# Reading a nanobody interface, swap by swap

The target is a Cupin 2 conserved barrel domain-containing protein from Rhodobacterales.

Target sequence: MSGPTEHAGLTVDLLAELSGDTMEATIGLAGYSLRMRAIEIAPGGQIAEHDHADRPGIVTVIDGSWIEGQPSGERSFDAASLGTFRETEETVHWVYNRTEAPAIALVCDITKVE

Starting nanobody, numbered sequentially along the chain: QVQLQESGGGLVQPGGSLRLSCAASGDLSDVAIMGWYRQSPGKQRELVATINTRDGTNHVYSVKGRFTISRENAKNAWYLQMNSLKPEDTGVYYCHADGILDPQSWGQGTQVTVSS

Predicted complex (target, then binder):
């Protein structure tokens, strides 16, 4: 299966970031940062299909329910169980909020700075 | 693609003020976070401030109360008002646009120098 080509109903906040200097000083990983974002999906909204070839991450749902789609099928993650999924070099996925309420996840990832 | 161009950098004395401007062009439909980073001598780029599509802002602790990020949707622009500047604020300031997914866009940078 394939996901949507466009986002809908998204609001993003960058909550915190560990700079490349911090990453280098602690674990020798210059040129990358570790960041924490909150992503809200409005009722009926979506995150378009994308990959994580250069941006590994972990996602935890903290309010409502997210439905993650992949070519193999869909999985539901909700806040009540602290629904959590990984984003690896092989991940190609998209997300729906099929509920009538906003749904929020924390997204922690490593991204190149520069 | 999104293209970003900074302006407003310069040389200023401690305690002075500067206003940086970022002009954006191209397809802005996927931009979720607009921001400013800076690179001080001998350091890597670090976050300074962000503003989201609902005008929610975040500022790093070292600039809170002195710097203010803002934006003008009609002009596809965002700004960094820098007050009470210190020598530690010296560096190259980059405007930054982050999509919801992967693509980040960076400006070329504008030099800010704070010295007596």
């Amino acid at each position: 299966m394939s996901g949507p080509t466009e986002h809908a109903g998204l609001t993003v906040d960058l909550l915190a970031e560990l700079s490349g200097d911090t990453m280098e000083a602690t674990i020798g990983l210059a040129g990358y940062s570790l960041r924490m974002r909150a992503i809200e999906i409005a009722p009926g909204g979506q995150i378009a299909e994308h990959d994580h070839a250069d941006r590994p991450g972990i996602v935890t749902v903290i309010d409502g329910s997210w439905i993650e789609g992949q070519p193999s099928g869909e999985r539901s993650f909700d806040a009540a169980s602290l629904g959590t999924f990984r984003e690896t070099e092989e991940t190609v996925h998209w997300v729906y909020n099929r509920t009538e309420a906003p749904a929020i996840a924390l997204v922690c990832d490593i991204t190149k700075v520069e | 693609q999104v293209q970003l161009q900074e302006s407003g950098g310069g040389l200023v004395q401690p305690g002075g003020s500067l206003r940086l401007s970022c002009a954006a062009s191209g397809d802005l439909s996927d931009v979720a976070i607009m921001g400013w980073y800076r690179q001080s001598p001998g350091k890597q780029r670090e976050l300074v401030a962000t503003i989201n599509t609902r005008d929610g802002t975040n500022h790093v602790y070292s600039v809170k109360g002195r710097f203010t990020i803002s934006r003008e949707n009609a002009k596809n622009a965002w700004y960094l008002q820098m007050n009470s500047l210190k020598p530690e604020d010296t560096g190259v300031y980059y405007c930054h646009a982050d999509g919801i997914l992967d693509p980040q866009s960076w400006g070329q940078g504008t030099q800010v120098t704070v010295s007596s």

Every structure and change in binding here is a computed prediction, unconfirmed by measurement.

## Step 1: isoleucine 100 to leucine

In the binder's CDR3, Ile100 rests against target His7 and Leu10, and its backbone hydrogen-bonds to target Arg37. How does leucine compare?

Its predicted affinity falls short of the starting design, which remains the parent. Leucine adds target Val12 but loses the Arg37 bond, while binder Leu47 and Thr50 slip off target Leu14. The different branching may shift how the binder sits.

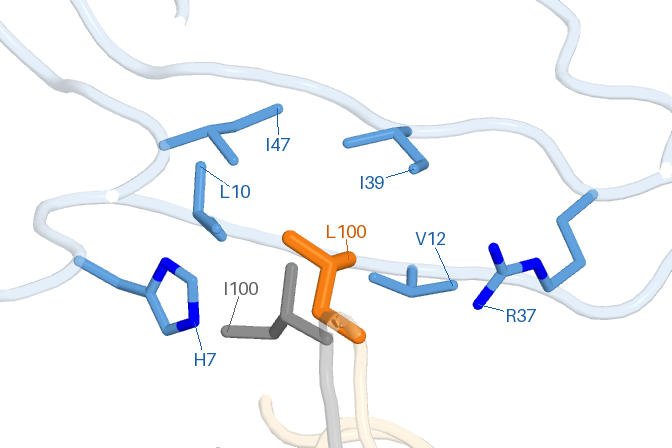
Isoleucine 100 to leucine, with the old side chain gray, the new one orange, and target residues including His7, Leu10, Val12 and Arg37 blue. Throughout, dashed lines are the polar contacts of just the one model drawn; a bond that most other predictions lack is treated as absent in the text.

## Step 2: alanine 32 to glutamate, arginine 54 to tyrosine

CDR1's Ala32 touches target Val12, while CDR2's Arg54 hydrogen-bonds to target Thr11 and forms a salt bridge with target Glu40. Is this pair of swaps a gain, a loss or a wash?

A large predicted loss, with no reliable binding arrangement. Removing the salt bridge could contribute, but neither swap is tested alone.

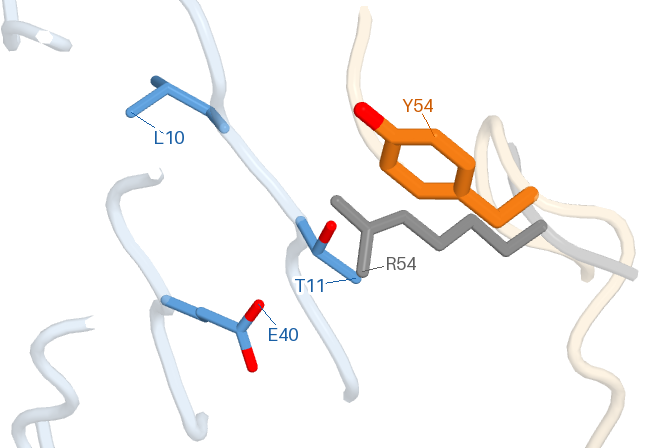
Arginine 54 to tyrosine, beside target Leu10, Thr11 and Glu40.

## Step 3: asparagine 52 to valine, threonine 53 to serine

In CDR2, Asn52 hydrogen-bonds to the target's Asp13 and Val12 backbone, while Thr53 grazes target Leu10. If only improvements are kept, does this pair qualify?

It doesn't; predicted binding drops sharply, and the binder's placement becomes uncertain. Valine's side chain cannot make those bonds, a plausible cause, though serine may share the blame.

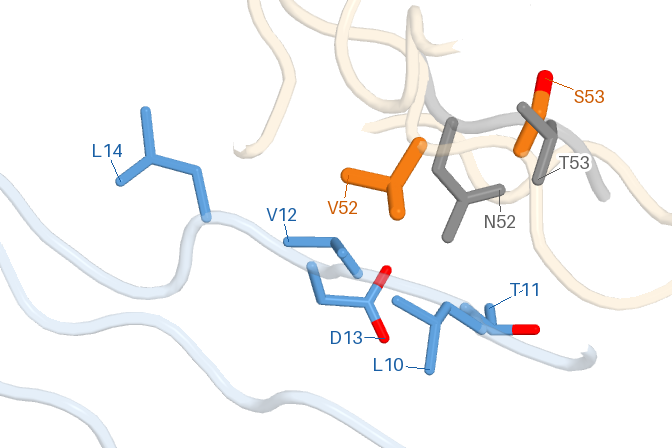
Asparagine 52 to valine and threonine 53 to serine, overlaid on the parent's pose beside target Leu10 through Leu14.

## Step 4: aspartate 102 to phenylalanine

CDR3's Asp102 forms a salt bridge with target Arg55 but lies near the like-charged target Asp54. Does phenylalanine tighten or loosen the modelled complex?

It loosens it. The ring finds no lasting contact, so the salt bridge appears to be surrendered with nothing to replace it.

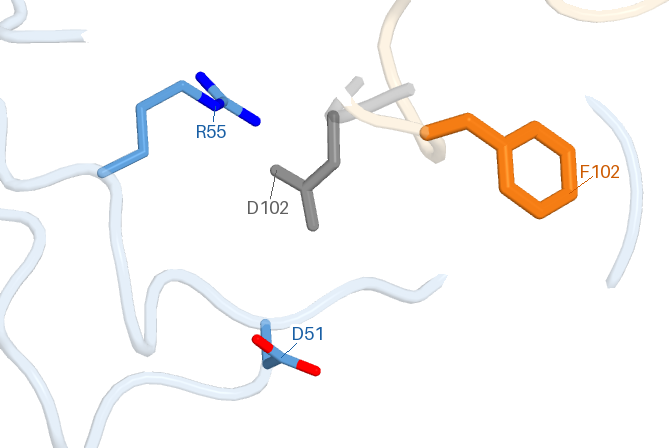
Aspartate 102 to phenylalanine, near target Asp51 and Arg55.

## Step 5: asparagine 52 to aspartate

Binder Asn52 bonds to target Val12 and Asp13. How does the similarly shaped aspartate measure up?

It falls far below the parent in predicted affinity, with no convincing docked position. Aspartate lacks the amide's hydrogen-bond donor and would bring negative charge beside target Asp13, which probably explains the damage.

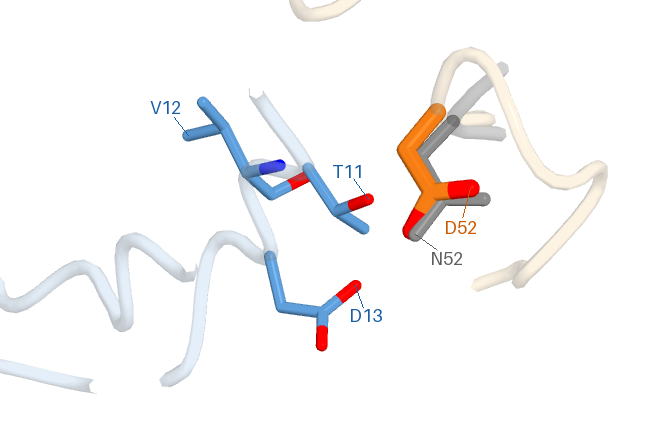
Asparagine 52 to aspartate, with target Thr11, Val12 and Asp13.

## Step 6: asparagine 58 to valine

CDR2's Asn58 hydrogen-bonds to the backbone of target Leu14. Does valine bring a gain, a loss or neither?

A predicted loss. Valine only brushes Leu14, and binder Thr50 loses its contact there too. The polar side chain may help seat CDR2 against this strand.

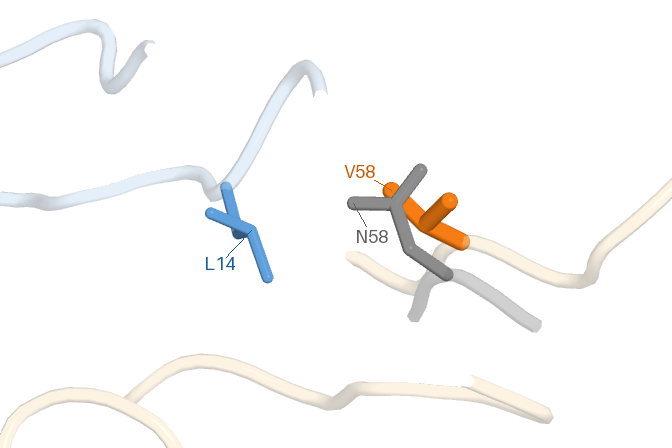
Asparagine 58 to valine, beside target Leu14.

## Step 7: threonine 53 to aspartate

Binder Thr53 makes only glancing contact with target Leu10. Does aspartate earn a place?

It doesn't; computed binding goes down. Aspartate skims target Leu10 and Thr11, and these faint contacts do not explain the decline.

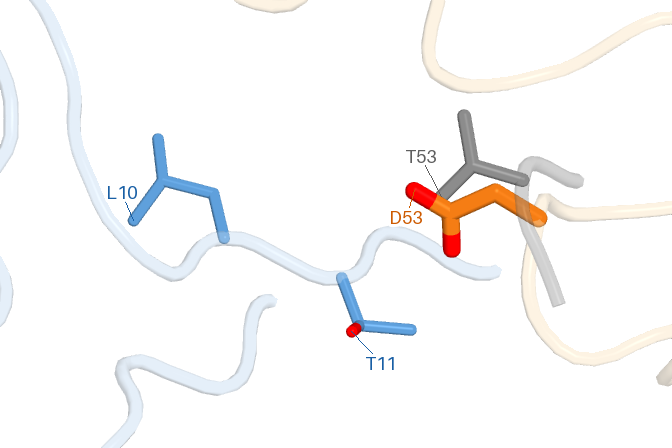
Threonine 53 to aspartate, near target Leu10 and Thr11.

## Step 8: isoleucine 100 to glutamine

Binder Ile100 nestles against target His7 and Leu10. Is the modelled complex tighter or looser with glutamine?

Much looser, with no dependable placement. A polar amide probably suits this largely nonpolar patch poorly. Given leucine's result, both shape and hydrophobicity seem to matter.

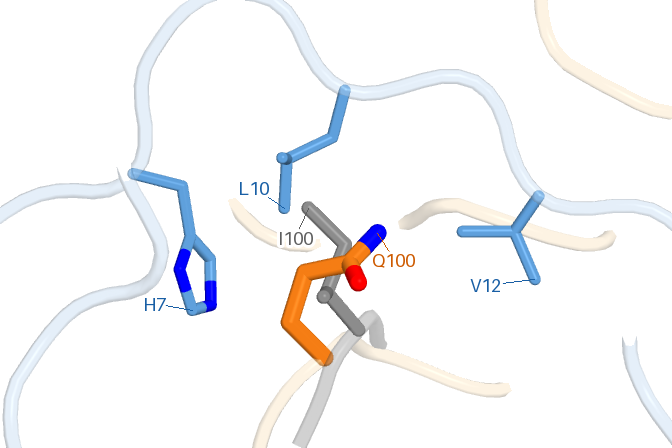
Isoleucine 100 to glutamine, with target His7, Leu10 and Val12.

## Step 9: proline 103 to aspartate

CDR3's Pro103 has no persistent contact with the target. How does an aspartate variant compare with the parent?

It outperforms it in predicted affinity and becomes the new parent. Asp103 has no steady partner either, while binder Ile33 shifts from target Leu14 to Asp13. The contacts offer no clear explanation, though removing proline's constraint might let the loop settle better.

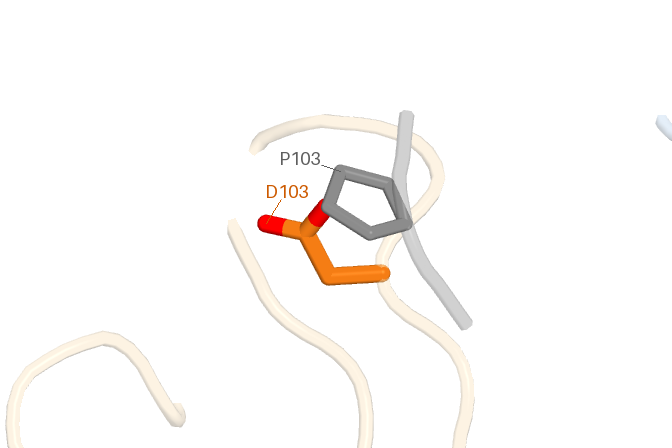
Proline 103 to aspartate, with no target residue close enough to draw.

## Step 10: isoleucine 33 to glutamate

CDR1's Ile33 now leans on target Val12 and Asp13. Gain, loss or wash for glutamate?

A large predicted loss, leaving the binding geometry unresolved. Glutamate probably sacrifices nonpolar packing while repelling Asp13.

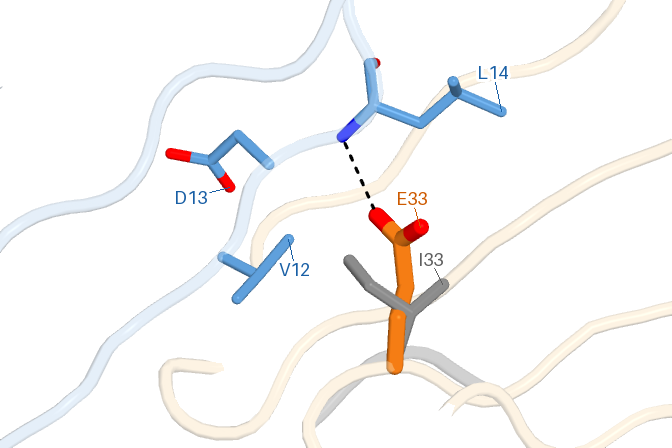
Isoleucine 33 to glutamate, beside target Val12, Asp13 and Leu14.

## Step 11: glutamine 104 to arginine

CDR3's Gln104 hydrogen-bonds to the backbone of target Lys112. Does arginine qualify as an improvement?

It does; predicted binding goes up, and the swap joins the parent. Arg104 forms a salt bridge with target Glu17 and bonds to the target's Val113 backbone. These apparently outweigh its closeness to positive target Arg35 and a lost bond between binder Gln44 and target Asp21.

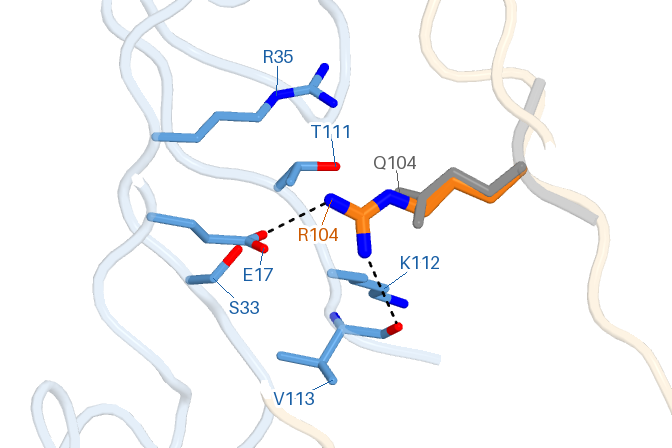
Glutamine 104 to arginine, among target residues including Glu17, Arg35, Lys112 and Val113.

## Step 12: glycine 99 to tyrosine, arginine 104 to glutamine

In CDR3, Gly99 scarcely reaches target Arg37, while Arg104 engages target Glu17 and Val113. Do these swaps tighten or loosen the modelled complex?

They loosen it greatly. Tyrosine still only grazes Arg37, and glutamine merely brushes target Arg35, Thr111 and Lys112. Losing the Glu17 salt bridge likely hurts, and replacing a flexible glycine may add to the cost.

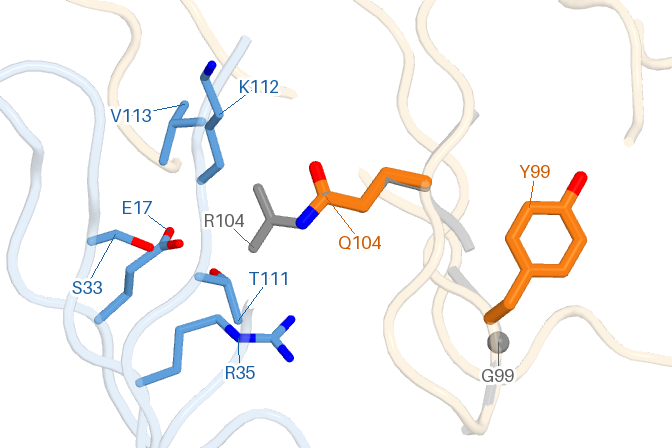
Arginine 104 to glutamine and glycine 99 to tyrosine, with target residues including Glu17, Arg35 and Lys112.

## Step 13: asparagine 52 to tryptophan, arginine 54 to proline

Between them, binder Asn52 and Arg54 make polar contacts with target Thr11, Val12, Asp13 and Glu40. How does this variant stand against the parent?

Its predicted affinity is far lower, and no trustworthy arrangement emerges. Neither a bulky ring nor proline seems likely to reproduce those bonds, though their effects cannot be separated.

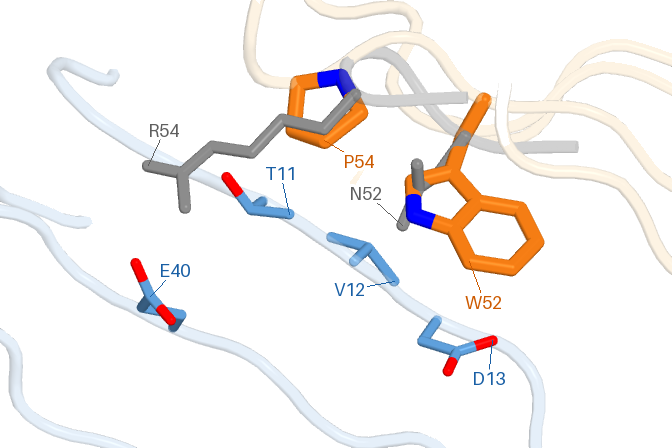
Asparagine 52 to tryptophan and arginine 54 to proline, near target Thr11, Val12, Asp13 and Glu40.

## Step 14: asparagine 58 to aspartate, leucine 101 to phenylalanine

Binder Asn58 bonds to the target's Leu14 backbone, and CDR3's Leu101 sits against target His7 and His50. Is the pair a gain, a loss or a wash?

A heavy predicted loss, without a settled binding position. Aspartate may break the backbone bond, phenylalanine may crowd the histidines, or both.

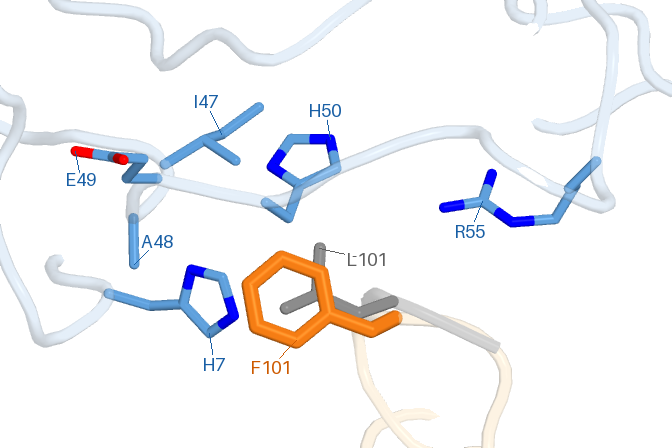
Leucine 101 to phenylalanine, with target residues including His7, His50 and Arg55.

## Step 15: alanine 32 to aspartate, leucine 101 to isoleucine

Binder Ala32 touches target Val12, and binder Leu101 meets target His7 and His50. Do these swaps make the cut?

They don't; predicted binding is about flat, so the parent stays. Both new residues keep those contacts, which may be why little changes, although binder Ile100 also picks up target Ile39.

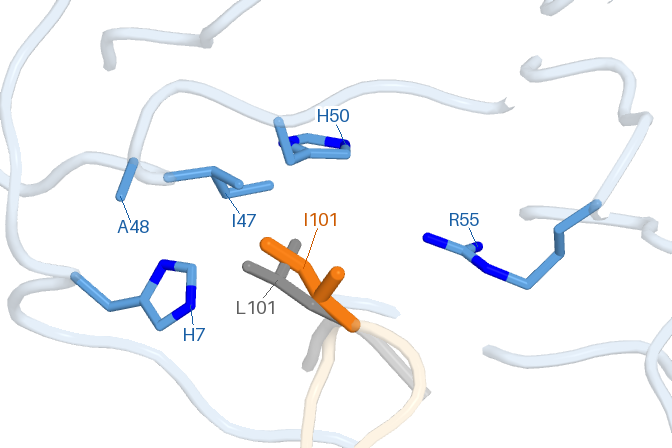
Leucine 101 to isoleucine, near target His7, Ile47, Ala48, His50 and Arg55.

## Step 16: glycine 56 to arginine, leucine 101 to isoleucine

CDR2's Gly56 has no regular target partner, while binder Leu101 lies against target His7 and His50. Does this combination tighten or loosen the modelled complex?

It tightens it, and both swaps carry forward. Arg56 forms a salt bridge with target Asp13. Ile101 keeps both histidines, and its backbone bonds to target Arg35, while binder Trp106 gains a bond to the target's Val113 backbone. The salt bridge plausibly helps, but neither swap is isolated.

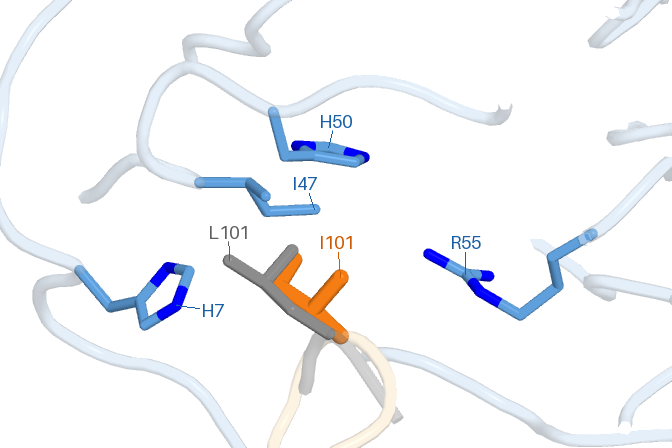
Leucine 101 to isoleucine, beside target His7, Ile47, His50 and Arg55.

## Step 17: aspartate 102 to tyrosine

Binder Asp102 now forms salt bridges with target Arg35 and Arg55 and hydrogen-bonds to target Thr111. How does tyrosine compare?

It closely matches the parent's predicted affinity and is not adopted. Tyrosine lies against Arg55 and Thr111 and bonds to the target's Lys112 backbone. Unlike phenylalanine in the earlier parent, it finds contacts that may offset the lost salt bridges.

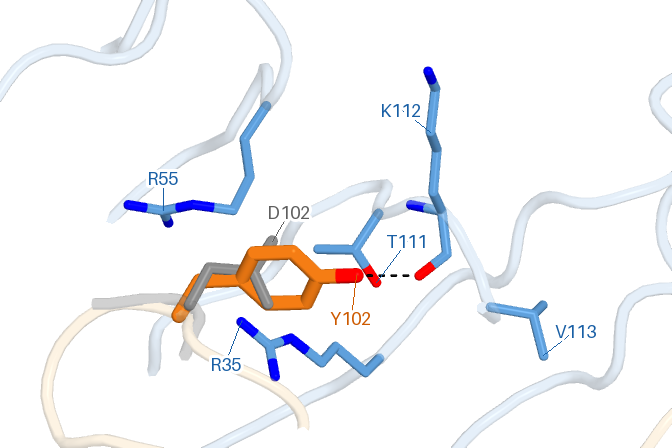
Aspartate 102 to tyrosine, with target Arg35, Arg55, Thr111, Lys112 and Val113.

## What this target wants

The best design comes from step 16 and is predicted to bind far better than the start. It carries glycine 56 to arginine, leucine 101 to isoleucine, proline 103 to aspartate and glutamine 104 to arginine.

Final sequence: QVQLQESGGGLVQPGGSLRLSCAASGDLSDVAIMGWYRQSPGKQRELVATINTRDRTNHVYSVKGRFTISRENAKNAWYLQMNSLKPEDTGVYYCHADGIIDDRSWGQGTQVTVSS

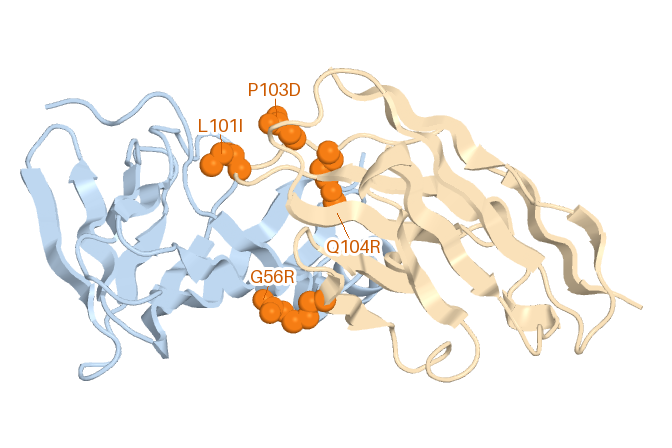
The final complex, with the target pale blue, the binder pale orange and side chains that differ from the start as orange spheres.

The predictions favor complementary charges: binder Arg54, Arg56 and Arg104 face target Glu40, Asp13 and Glu17, respectively, while binder Asp98 and Asp102 meet target Arg35. Asp102 also pairs with target Arg55, though tyrosine can substitute in the final design. Aspartate is preferred to proline at binder position 103, for unclear reasons.

They also favor nonpolar packing, with binder Ile33 on target Val12, binder Ile100 on target His7 and Leu10, and isoleucine or leucine at 101 against target His7 and His50. A neutral amide suits binder position 52, and apparently 58, although its bond is absent from the final model. Framework residues, including Tyr37, Gln44, Arg45 and Leu47, extend the interface but go untested.

The predictions weigh against acidic side chains at binder positions 33 and 52, beside target Asp13, against reshaping Ile100 or making it polar, and against giving up a hydrogen bond or salt bridge without a replacement.